# A Minibinder for a Phytophthora Syntaxin-Type Domain

The target is a Syntaxin N-terminal domain-containing protein from Phytophthora.

Target sequence: MEEHEDADVWDSFEKSVAYLKEVASLYQSAFGTRTETQRDCPPATSKKSVTKAHLDEAHNQAQQALELLASNLLNASMTIVNSIEKQESEADRLKQKVSGIRKTIRDRQTSLDQQAIRQFYASHTVAQ

Starting minibinder: LRREVERGEREILRAIRAVRPDDGPDEALAKLERVIRLAERFPEDWAPEGLERDLAEYARRAA

The two are predicted to dock like this:
């Protein structure tokens, strides 16, 4: 259940992108950019003057879509950073465990070596 | 890795803020398309499945 909250954040982000794409499509179809050449509209309607009211409405929709995207982006970024911090902390924990095991093995080998040296000298002292 | 997430976030926010209310239709469309392109890339890099791949790569390199 709690894991679905991360999926909801990404769902909202992707919906914001889709909404913005729809707004971009409205710009293309309503205003006819120079890169849109496949319209077979009558050339006589090519006043090309978009009323200020139509342009203002498109900008309002774009601004609403952009604000929604920015909000969802911040939520998604926070979720990502939290996940990264959690996994880096766990990786550091594992590194410390491995380091401790390596140190224990090394210390035990050093102790066994020192013990062997002492036994060598003790037996040479006794022989004398 | 956190810096890369923050850089991507800032780049998208900068593109969002570049869209002005007095932009002409051609200018506004180009800026919107840039925002869309950047925003589409963000989940490819950082969605949970992509993030797991990136973290696994870092773990292999750190080992």
């Amino acid at each position: 259940m709690e894991e679905h909250e991360d999926a909801d954040v990404w769902d909202s982000f992707e919906k914001s992108v889709a909404y913005l794409k729809e707004v971009a499509s409205l710009y293309q179809s309503a205003f006819g950019t120079r890169t849109e050449t496949q319209r077979d509209c009558p050339p006589a309607t090519s006043k090309k003057s978009v009323t200020k009211a139509h342009l203002d409405e498109a900008h309002n929709q774009a601004q609403q879509a952009l604000e929604l995207l920015a909000s969802n982006l911040l939520n998604a970024s926070m979720t990502i950073v939290n996940s990264i911090e959690k996994q880096e902390s766990e990786a550091d924990r594992l590194k410390q465990k491995v380091s401790g095991i390596r140190k224990t093995i090394r210390d035990r080998q050093t102790s066994l070596d020192q013990q062997a040296i002492r036994q060598f000298y003790a037996s040479h002292t006794v022989a004398q | 890795l956190r810096r890369e997430v923050e850089r991507g976030e800032r780049e998208i926010l900068r593109a969002i803020r570049a869209v002005r209310p007095d932009d002409g239709p051609d200018e506004a469309l180009a800026k919107l398309e840039r925002v869309i392109r950047l925003a589409e890339r963000f989940p490819e890099d950082w969605a949970p499945e992509g993030l797991e791949r990136d973290l696994a790569e870092y773990a292999r390199r750190a080992a």

Structures and outcomes here are computed, not measured: each reported effect rests on how a structure prediction model scores the interface.

## I to E at position 12, I to Q at position 36, A to E at position 47

The reference is the starting design. In its first helix, I12 rests against the target's L73. In the second helix, I36 covers the target's L20 and K21, while A47, in the loop that follows, only grazes the target's W10. This mutant makes all three side chains polar or charged.

The combination is predicted to be strongly deleterious, and the reference stands. The model no longer places the binder with confidence, so there are no new contacts to read. A likely reason is that acidic or polar groups are poor partners for nonpolar residues such as the target's L73 and L20, though the three swaps cannot be separated.

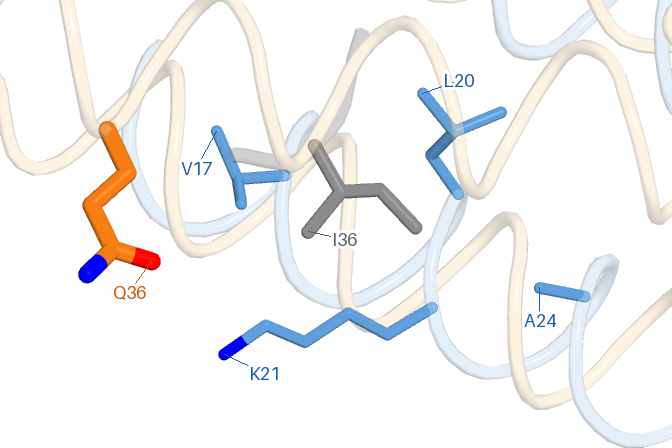
Binder swap I36Q laid onto the earlier design's pose, near target residues L20 and K21, with the old side chain gray, the new one orange and the target's residues blue. Only one of the repeated predictions is pictured each time, with dashes for its possible hydrogen bonds; the text counts only contacts that most of the models share.

## L to R at position 29, W to F at position 46, A to G at position 47

Binder L29, in the second helix, lies against the target's A24, Y27 and Q28. W46, near the end of the same helix, touches the target's W10 and I80, and A47 again has only a light contact with W10.

This mutant is predicted to be neutral, so the reference is kept. R29 holds on to the target's Q28 alone, F46 keeps I80 but loses W10, and G47 still grazes W10. Perhaps the long, charged R29 is tolerated because its surroundings include polar groups as well as nonpolar ones.

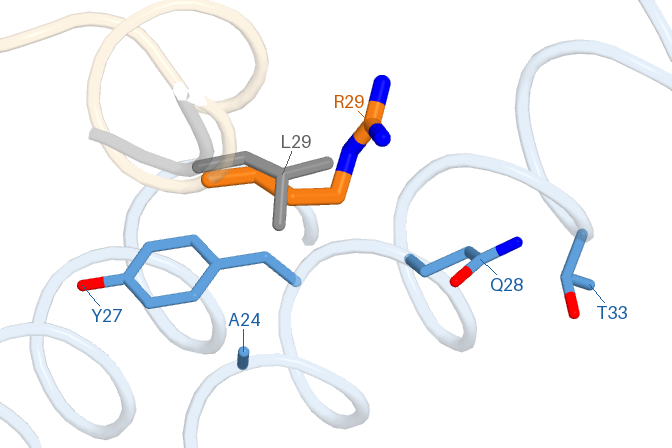
Binder swap L29R beside target residues A24, Y27 and Q28.

## V to S at position 19, L to I at position 29, I to E at position 36

V19 sits in the loop between the binder's first two helices and meets the target's L66. L29 and I36 have the contacts already described, with the target's A24, Y27 and Q28 and with its L20 and K21.

The mutant falls far behind in the prediction, and the reference is unchanged. Again no reliable placement emerges, so the individual contributions stay hidden. Two of the swaps give up nonpolar character where the binder faces the target's leucines, which probably costs more than the mild change from L to I.

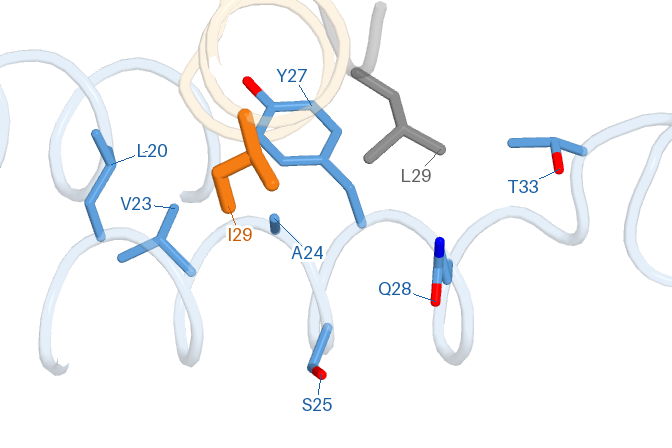
Binder swap L29I laid onto the earlier design's pose, near target residues A24, Y27 and Q28.

## L to E at position 29, E to R at position 33, A to S at position 39

All three positions lie in the binder's second helix. L29 covers the target's A24, Y27 and Q28; E33 merely brushes Q28; A39 rests on the target's L69.

This mutant comes out ahead in the prediction, and its three swaps are carried forward in a new reference. E29 keeps the target's Y27 and Q28 and adds a hydrogen bond to T33. R33 now contacts the target's A24 and hydrogen-bonds to Q28, while S39 makes only slight contacts with F13, V17 and L69. The new polar pairings may explain the gain, but the swaps were never tested apart.

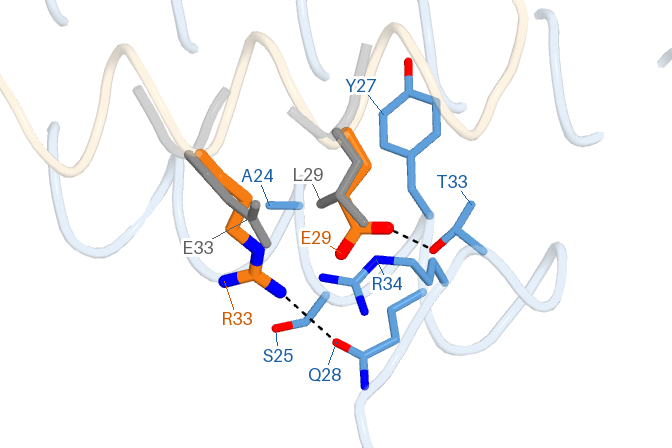
Binder swaps L29E and E33R beside target residues Y27, Q28 and T33.

## E to L at position 29, V to E at position 35

The first swap restores the original leucine, giving up E29's contacts with the target's Y27 and Q28 and its hydrogen bond to T33. The second places an acid where binder V35 rests against the target's L20.

Together they are predicted to be strongly deleterious, and the reference remains. The model offers no confident arrangement of the complex. Since the starting design already carried L29, the charge at position 35, set against a nonpolar leucine, is the more likely culprit.

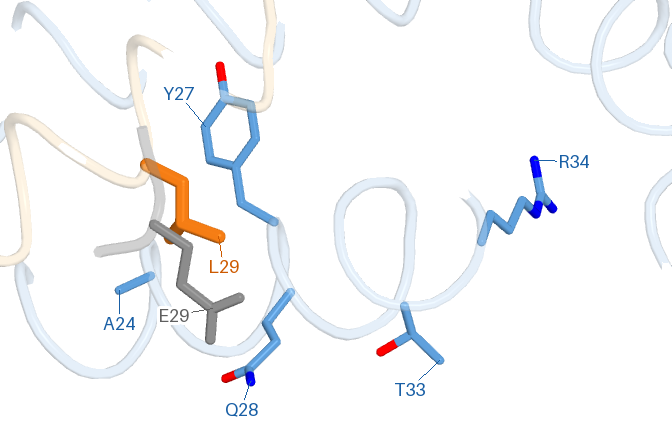
Binder swap E29L beside target residues Y27, Q28 and T33.

## P to Y at position 43, Y to E at position 58

P43, in the binder's second helix, touches the target's W10 and I80. Y58, in the third helix, contacts the target's A91.

The pair is expected to enhance affinity, and both swaps enter the reference. Y43 now lies against the target's W10, F13 and E14 and hydrogen-bonds to E14, whereas E58 has no steady contact. Tyrosine's mix of aromatic surface and polar hydroxyl plausibly suits this patch, though the contribution of E58 remains unknown.

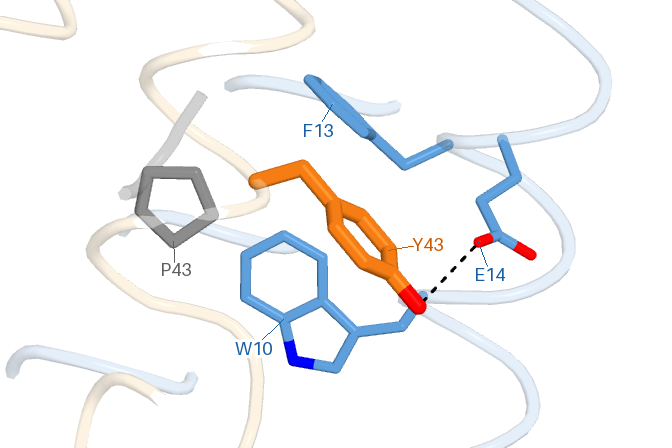
Binder swap P43Y, with the old binder laid onto the new pose, beside target residues W10, F13 and E14.

## L to I at position 1, E to D at position 40, F to V at position 42

Binder L1, at the very start of the chain, meets the target's I84. E40 forms a salt bridge with the target's K21, and F42 fills in against W10, L73 and I80.

The mutant comes out behind in the prediction, leaving the reference in place. I1 still reaches I84 and D40 still pairs with K21, but V42 loses L73 and I80 while touching W10 and F13. The smaller, non-aromatic side chain at position 42 is the likeliest weakness.

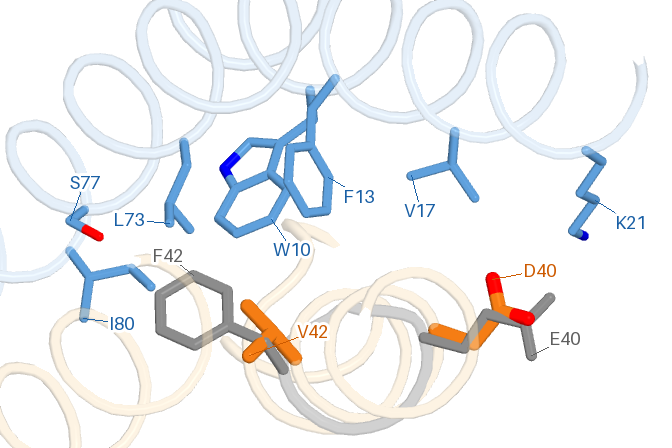
Binder swaps F42V and E40D near target residues W10, K21, L73 and I80.

## P to Y at position 25, E to D at position 29, I to F at position 36

P25 opens the binder's second helix against the target's F31 and L55. E29 contacts Y27 and Q28, and I36 covers L20 and K21.

These swaps are expected to reduce affinity greatly, so none is kept. Y25 trades the target's L55 for Y27, D29 loses steady contact altogether, and F36 keeps K21 but not L20. Aspartate keeps glutamate's charge on a shorter side chain, which may explain its lost reach; how much each swap costs is unclear.

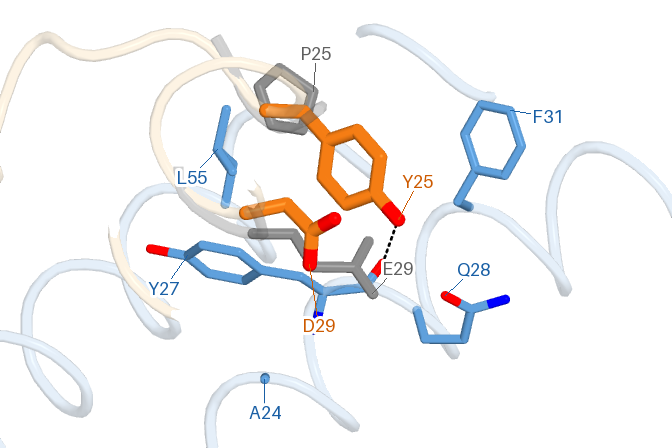
Binder swaps P25Y and E29D beside target residues Y27, Q28, F31 and L55.

## A to G at position 47, A to N at position 62

A47 now rests against the target's W10. A62, near the end of the binder's third helix, has no steady target contact.

The effect is predicted to be neutral, and the reference stays as it was. G47 only skims W10, and N62 gains nothing on the target. Removing one methyl group at position 47 is a small change, which fits the flat result.

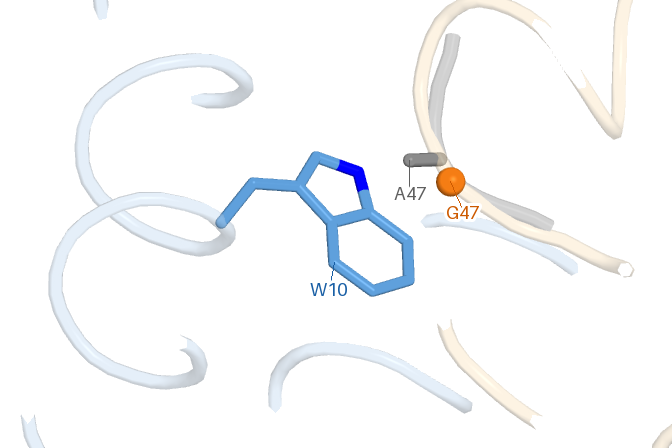
Binder swap A47G beside target residue W10.

## E to A at position 52, D to N at position 54, A to N at position 62

All three residues belong to the binder's third helix, and none has a steady contact with the target.

The mutant is nevertheless predicted to be beneficial, and its swaps join the reference. The new side chains do not touch the target either, and elsewhere R2 loses its packing against the target's E85 and V5 its contact with S77. The contacts do not explain this gain. Two negative charges disappear from the binder, but whether that matters cannot be told from the model.

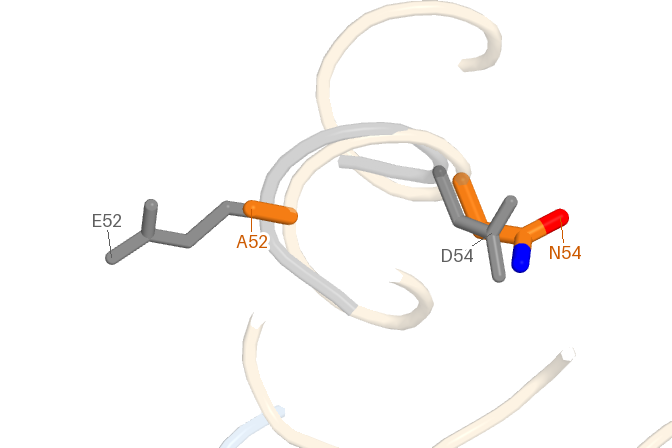
Binder swaps E52A and D54N, with no target residue close enough to be drawn.

## E to D at position 9, R to H at position 33, E to D at position 40

E9, in the binder's first helix, touches the target's L73, L74 and S77 and hydrogen-bonds to S77. R33 rests on A24 and hydrogen-bonds to Q28, and E40 pairs with K21.

This mutant is predicted to be harmless but no improvement, so the reference is retained. D9 keeps L73 and the hydrogen bond to S77, H33 barely meets A24, and D40 preserves the salt bridge. Keeping the acidic groups at positions 9 and 40 probably softens the loss around position 33.

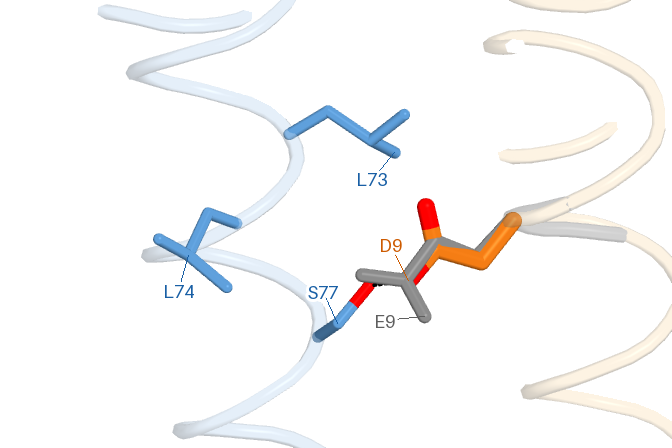
Binder swap E9D beside target residues L73, L74 and S77.

## E to K at position 29, R to Y at position 33, L to W at position 51

E29 contacts the target's Y27 and Q28; R33 touches A24 and hydrogen-bonds to Q28; L51, in the binder's third helix, meets I80.

The trio is predicted to be harmful, and the reference does not change. K29 retains both neighbors, Y33 keeps A24 without the hydrogen bond, and W51 shifts to I84. Y43 also loses its hydrogen bond to the target's E14. Fewer polar pairings may be part of the cost, but the larger side chain at position 51 could contribute too.

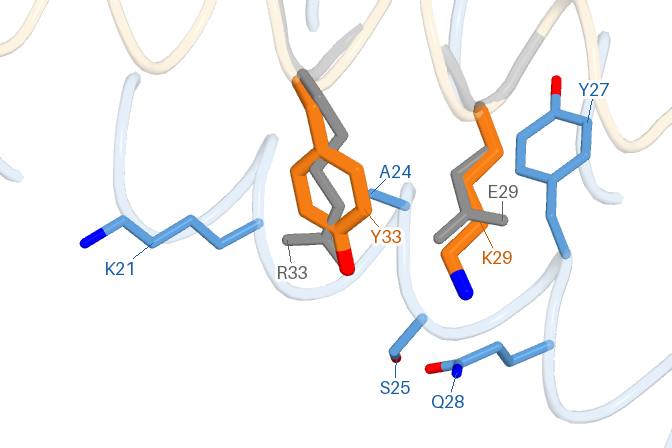
Binder swaps E29K and R33Y beside target residues A24, Y27 and Q28.

## E to M at position 29, E to W at position 40, L to Y at position 55

E29 has its usual contacts with Y27 and Q28, E40 its salt bridge with K21. L55, in the third helix, only grazes the target's Q87.

The mutant lands far behind in the prediction and is set aside. M29 keeps Q28 alone, W40 leans on E14 and V17, and Y55 settles on Q87. Binder Y43 no longer touches E14. The loss of the charge pairing with K21 is a plausible contributor, since tryptophan cannot replace it.

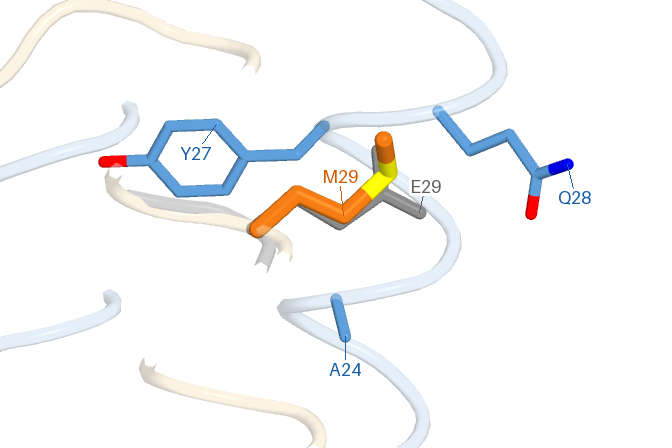
Binder swap E29M beside target residues A24, Y27 and Q28.

## R to Q at position 10, S to N at position 39, A to G at position 47

R10, in the binder's first helix, has no steady target contact. S39 lies against the target's F13, and A47 against W10.

The prediction comes out level, and the reference carries on unaltered. Q10 remains without a partner, N39 reaches F13, V17 and L69, and G47 only skims W10. Binder F42 also drops its contact with W10, so gains and losses may roughly cancel.

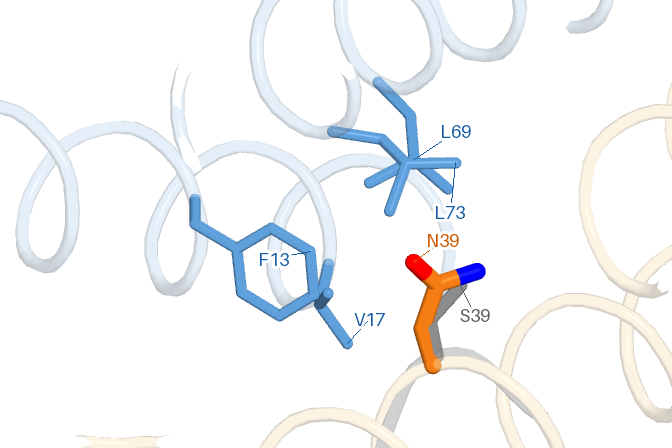
Binder swap S39N beside target residues F13, V17 and L69.

## R to K at position 2, I to K at position 12, A to L at position 47

R2, at the start of the first helix, touches the target's V81 and forms a salt bridge with E88. I12 rests on L73, and A47 on W10.

This mutant is predicted to be severely deleterious, so all three swaps are dropped. K2 moves its salt bridge to E85, K12 still lies near L73, and L47 scarcely meets W10. The positive charge at position 12, beside a leucine, is a likely problem, in keeping with the earlier acidic swap there.

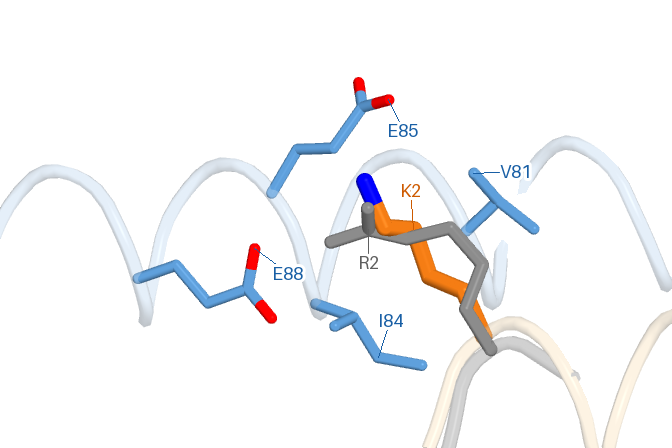
Binder swap R2K beside target residues V81, I84, E85 and E88.

## P to V at position 25, E to Y at position 29, V to M at position 35

P25 contacts the target's F31 and L55, E29 its Y27 and Q28, and V35 its L20 and L66.

The mutant is expected to reduce affinity, and the reference holds. Yet the new residues touch more, not less: V25 adds Y27, Y29 adds A24 and a hydrogen bond to Q28, and M35 adds L69. The losses lie elsewhere, including the hydrogen bond from P21's backbone to the target's H59. The contacts give no clear reason for the result.

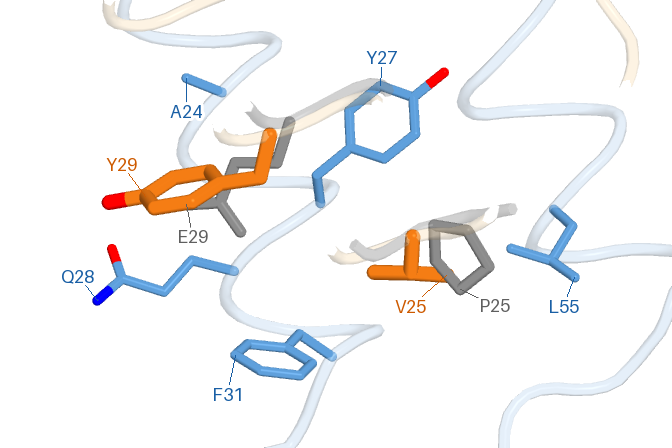
Binder swaps E29Y and P25V beside target residues Y27, Q28, F31 and L55.

## R to Q at position 33, F to H at position 42

R33 touches the target's A24 and hydrogen-bonds to Q28. F42 lies against W10, F13, L73 and I80.

This pair comes out behind in the prediction, and neither swap is adopted. Q33 makes only faint contacts with A24 and Q28, while H42 keeps L73 alone. Histidine is smaller and more polar than phenylalanine, a poor exchange in so nonpolar a setting.

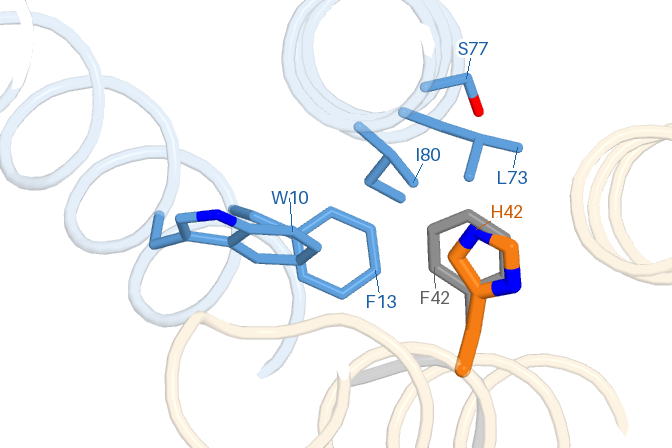
Binder swap F42H beside target residues W10, F13, L73 and I80.

## L to M at position 1, R to Y at position 2, R to Q at position 10

L1 barely reaches the target's I84, R2 contacts V81 and pairs with E88, and R10 has no steady partner.

The mutant is predicted to be beneficial, and its three swaps become part of the reference. M1 now rests on I84. Y2 covers V81, I84 and E88, and replaces the salt bridge to E88 with a hydrogen bond. Aromatic surface joined to a polar group probably suits this mixed patch, although M1 and Q10 arrived at the same time.

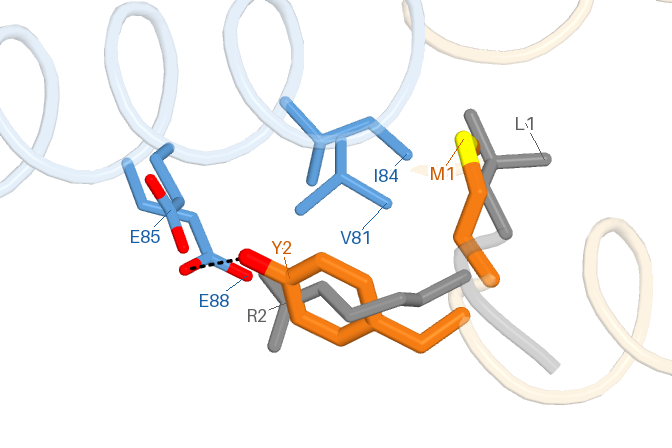
Binder swaps R2Y and L1M beside target residues V81, I84, E85 and E88.

## The overall best design

The last reference is the overall best. It is predicted to be far better than the starting design, with a confidently modelled interface.

Final sequence: MYREVERGEQEILRAIRAVRPDDGPDEAEAKLRRVIRLSERFYEDWAPEGLARNLAEEARRNA

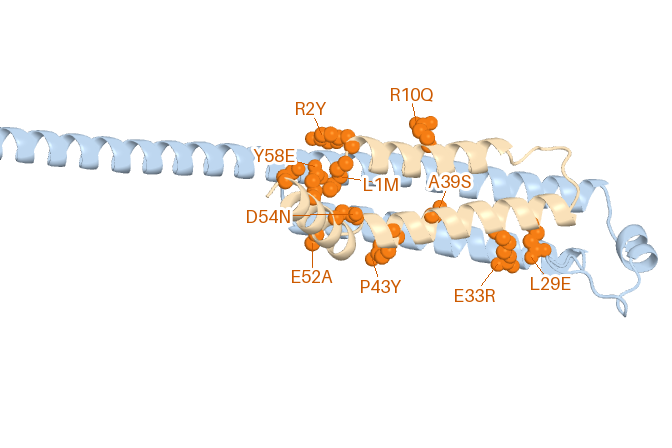
The whole final complex, target pale blue and binder pale orange, with the side chains that differ from the start shown as orange spheres.

## What this target wants from a binder

The predictions favor a nonpolar core. Binder I12, L13 and I16 face the target's L66, A70 and L73, while L32, V35 and I36 face a surface that includes L20 and L66. Charge at 12, 35 or 36 appears only in mutants that fall far behind, always alongside other swaps. Both nonpolar replacements tried at 35 and 36, M and F, also belong to losing mutants, so the native V and I are the safer choice.

Around the target's W10, aromatic side chains look valuable. F42 is best left alone, as V and H each feature in a weaker mutant, and Y43 adds a hydrogen bond to E14. At position 47, alanine can become glycine at little predicted cost; E and L appear only in poor combinations.

Polar partners matter at the edges of this core. An acid at position 40 can pair with the target's K21, and either E or D at position 9 can hydrogen-bond to S77. E29 with R33 is the favored pairing near Y27, Q28 and T33, and no later replacement at either position improves on it. Y2 suits the patch around V81, I84 and E88. P25 is also worth keeping, since both mutants that replace it do worse.

Finally, residues away from the target are not necessarily irrelevant: the swaps at 52, 54 and 62 are jointly favored for reasons the contacts do not reveal. Because most swaps were tested in groups, these lessons are best treated as expectations to check one position at a time.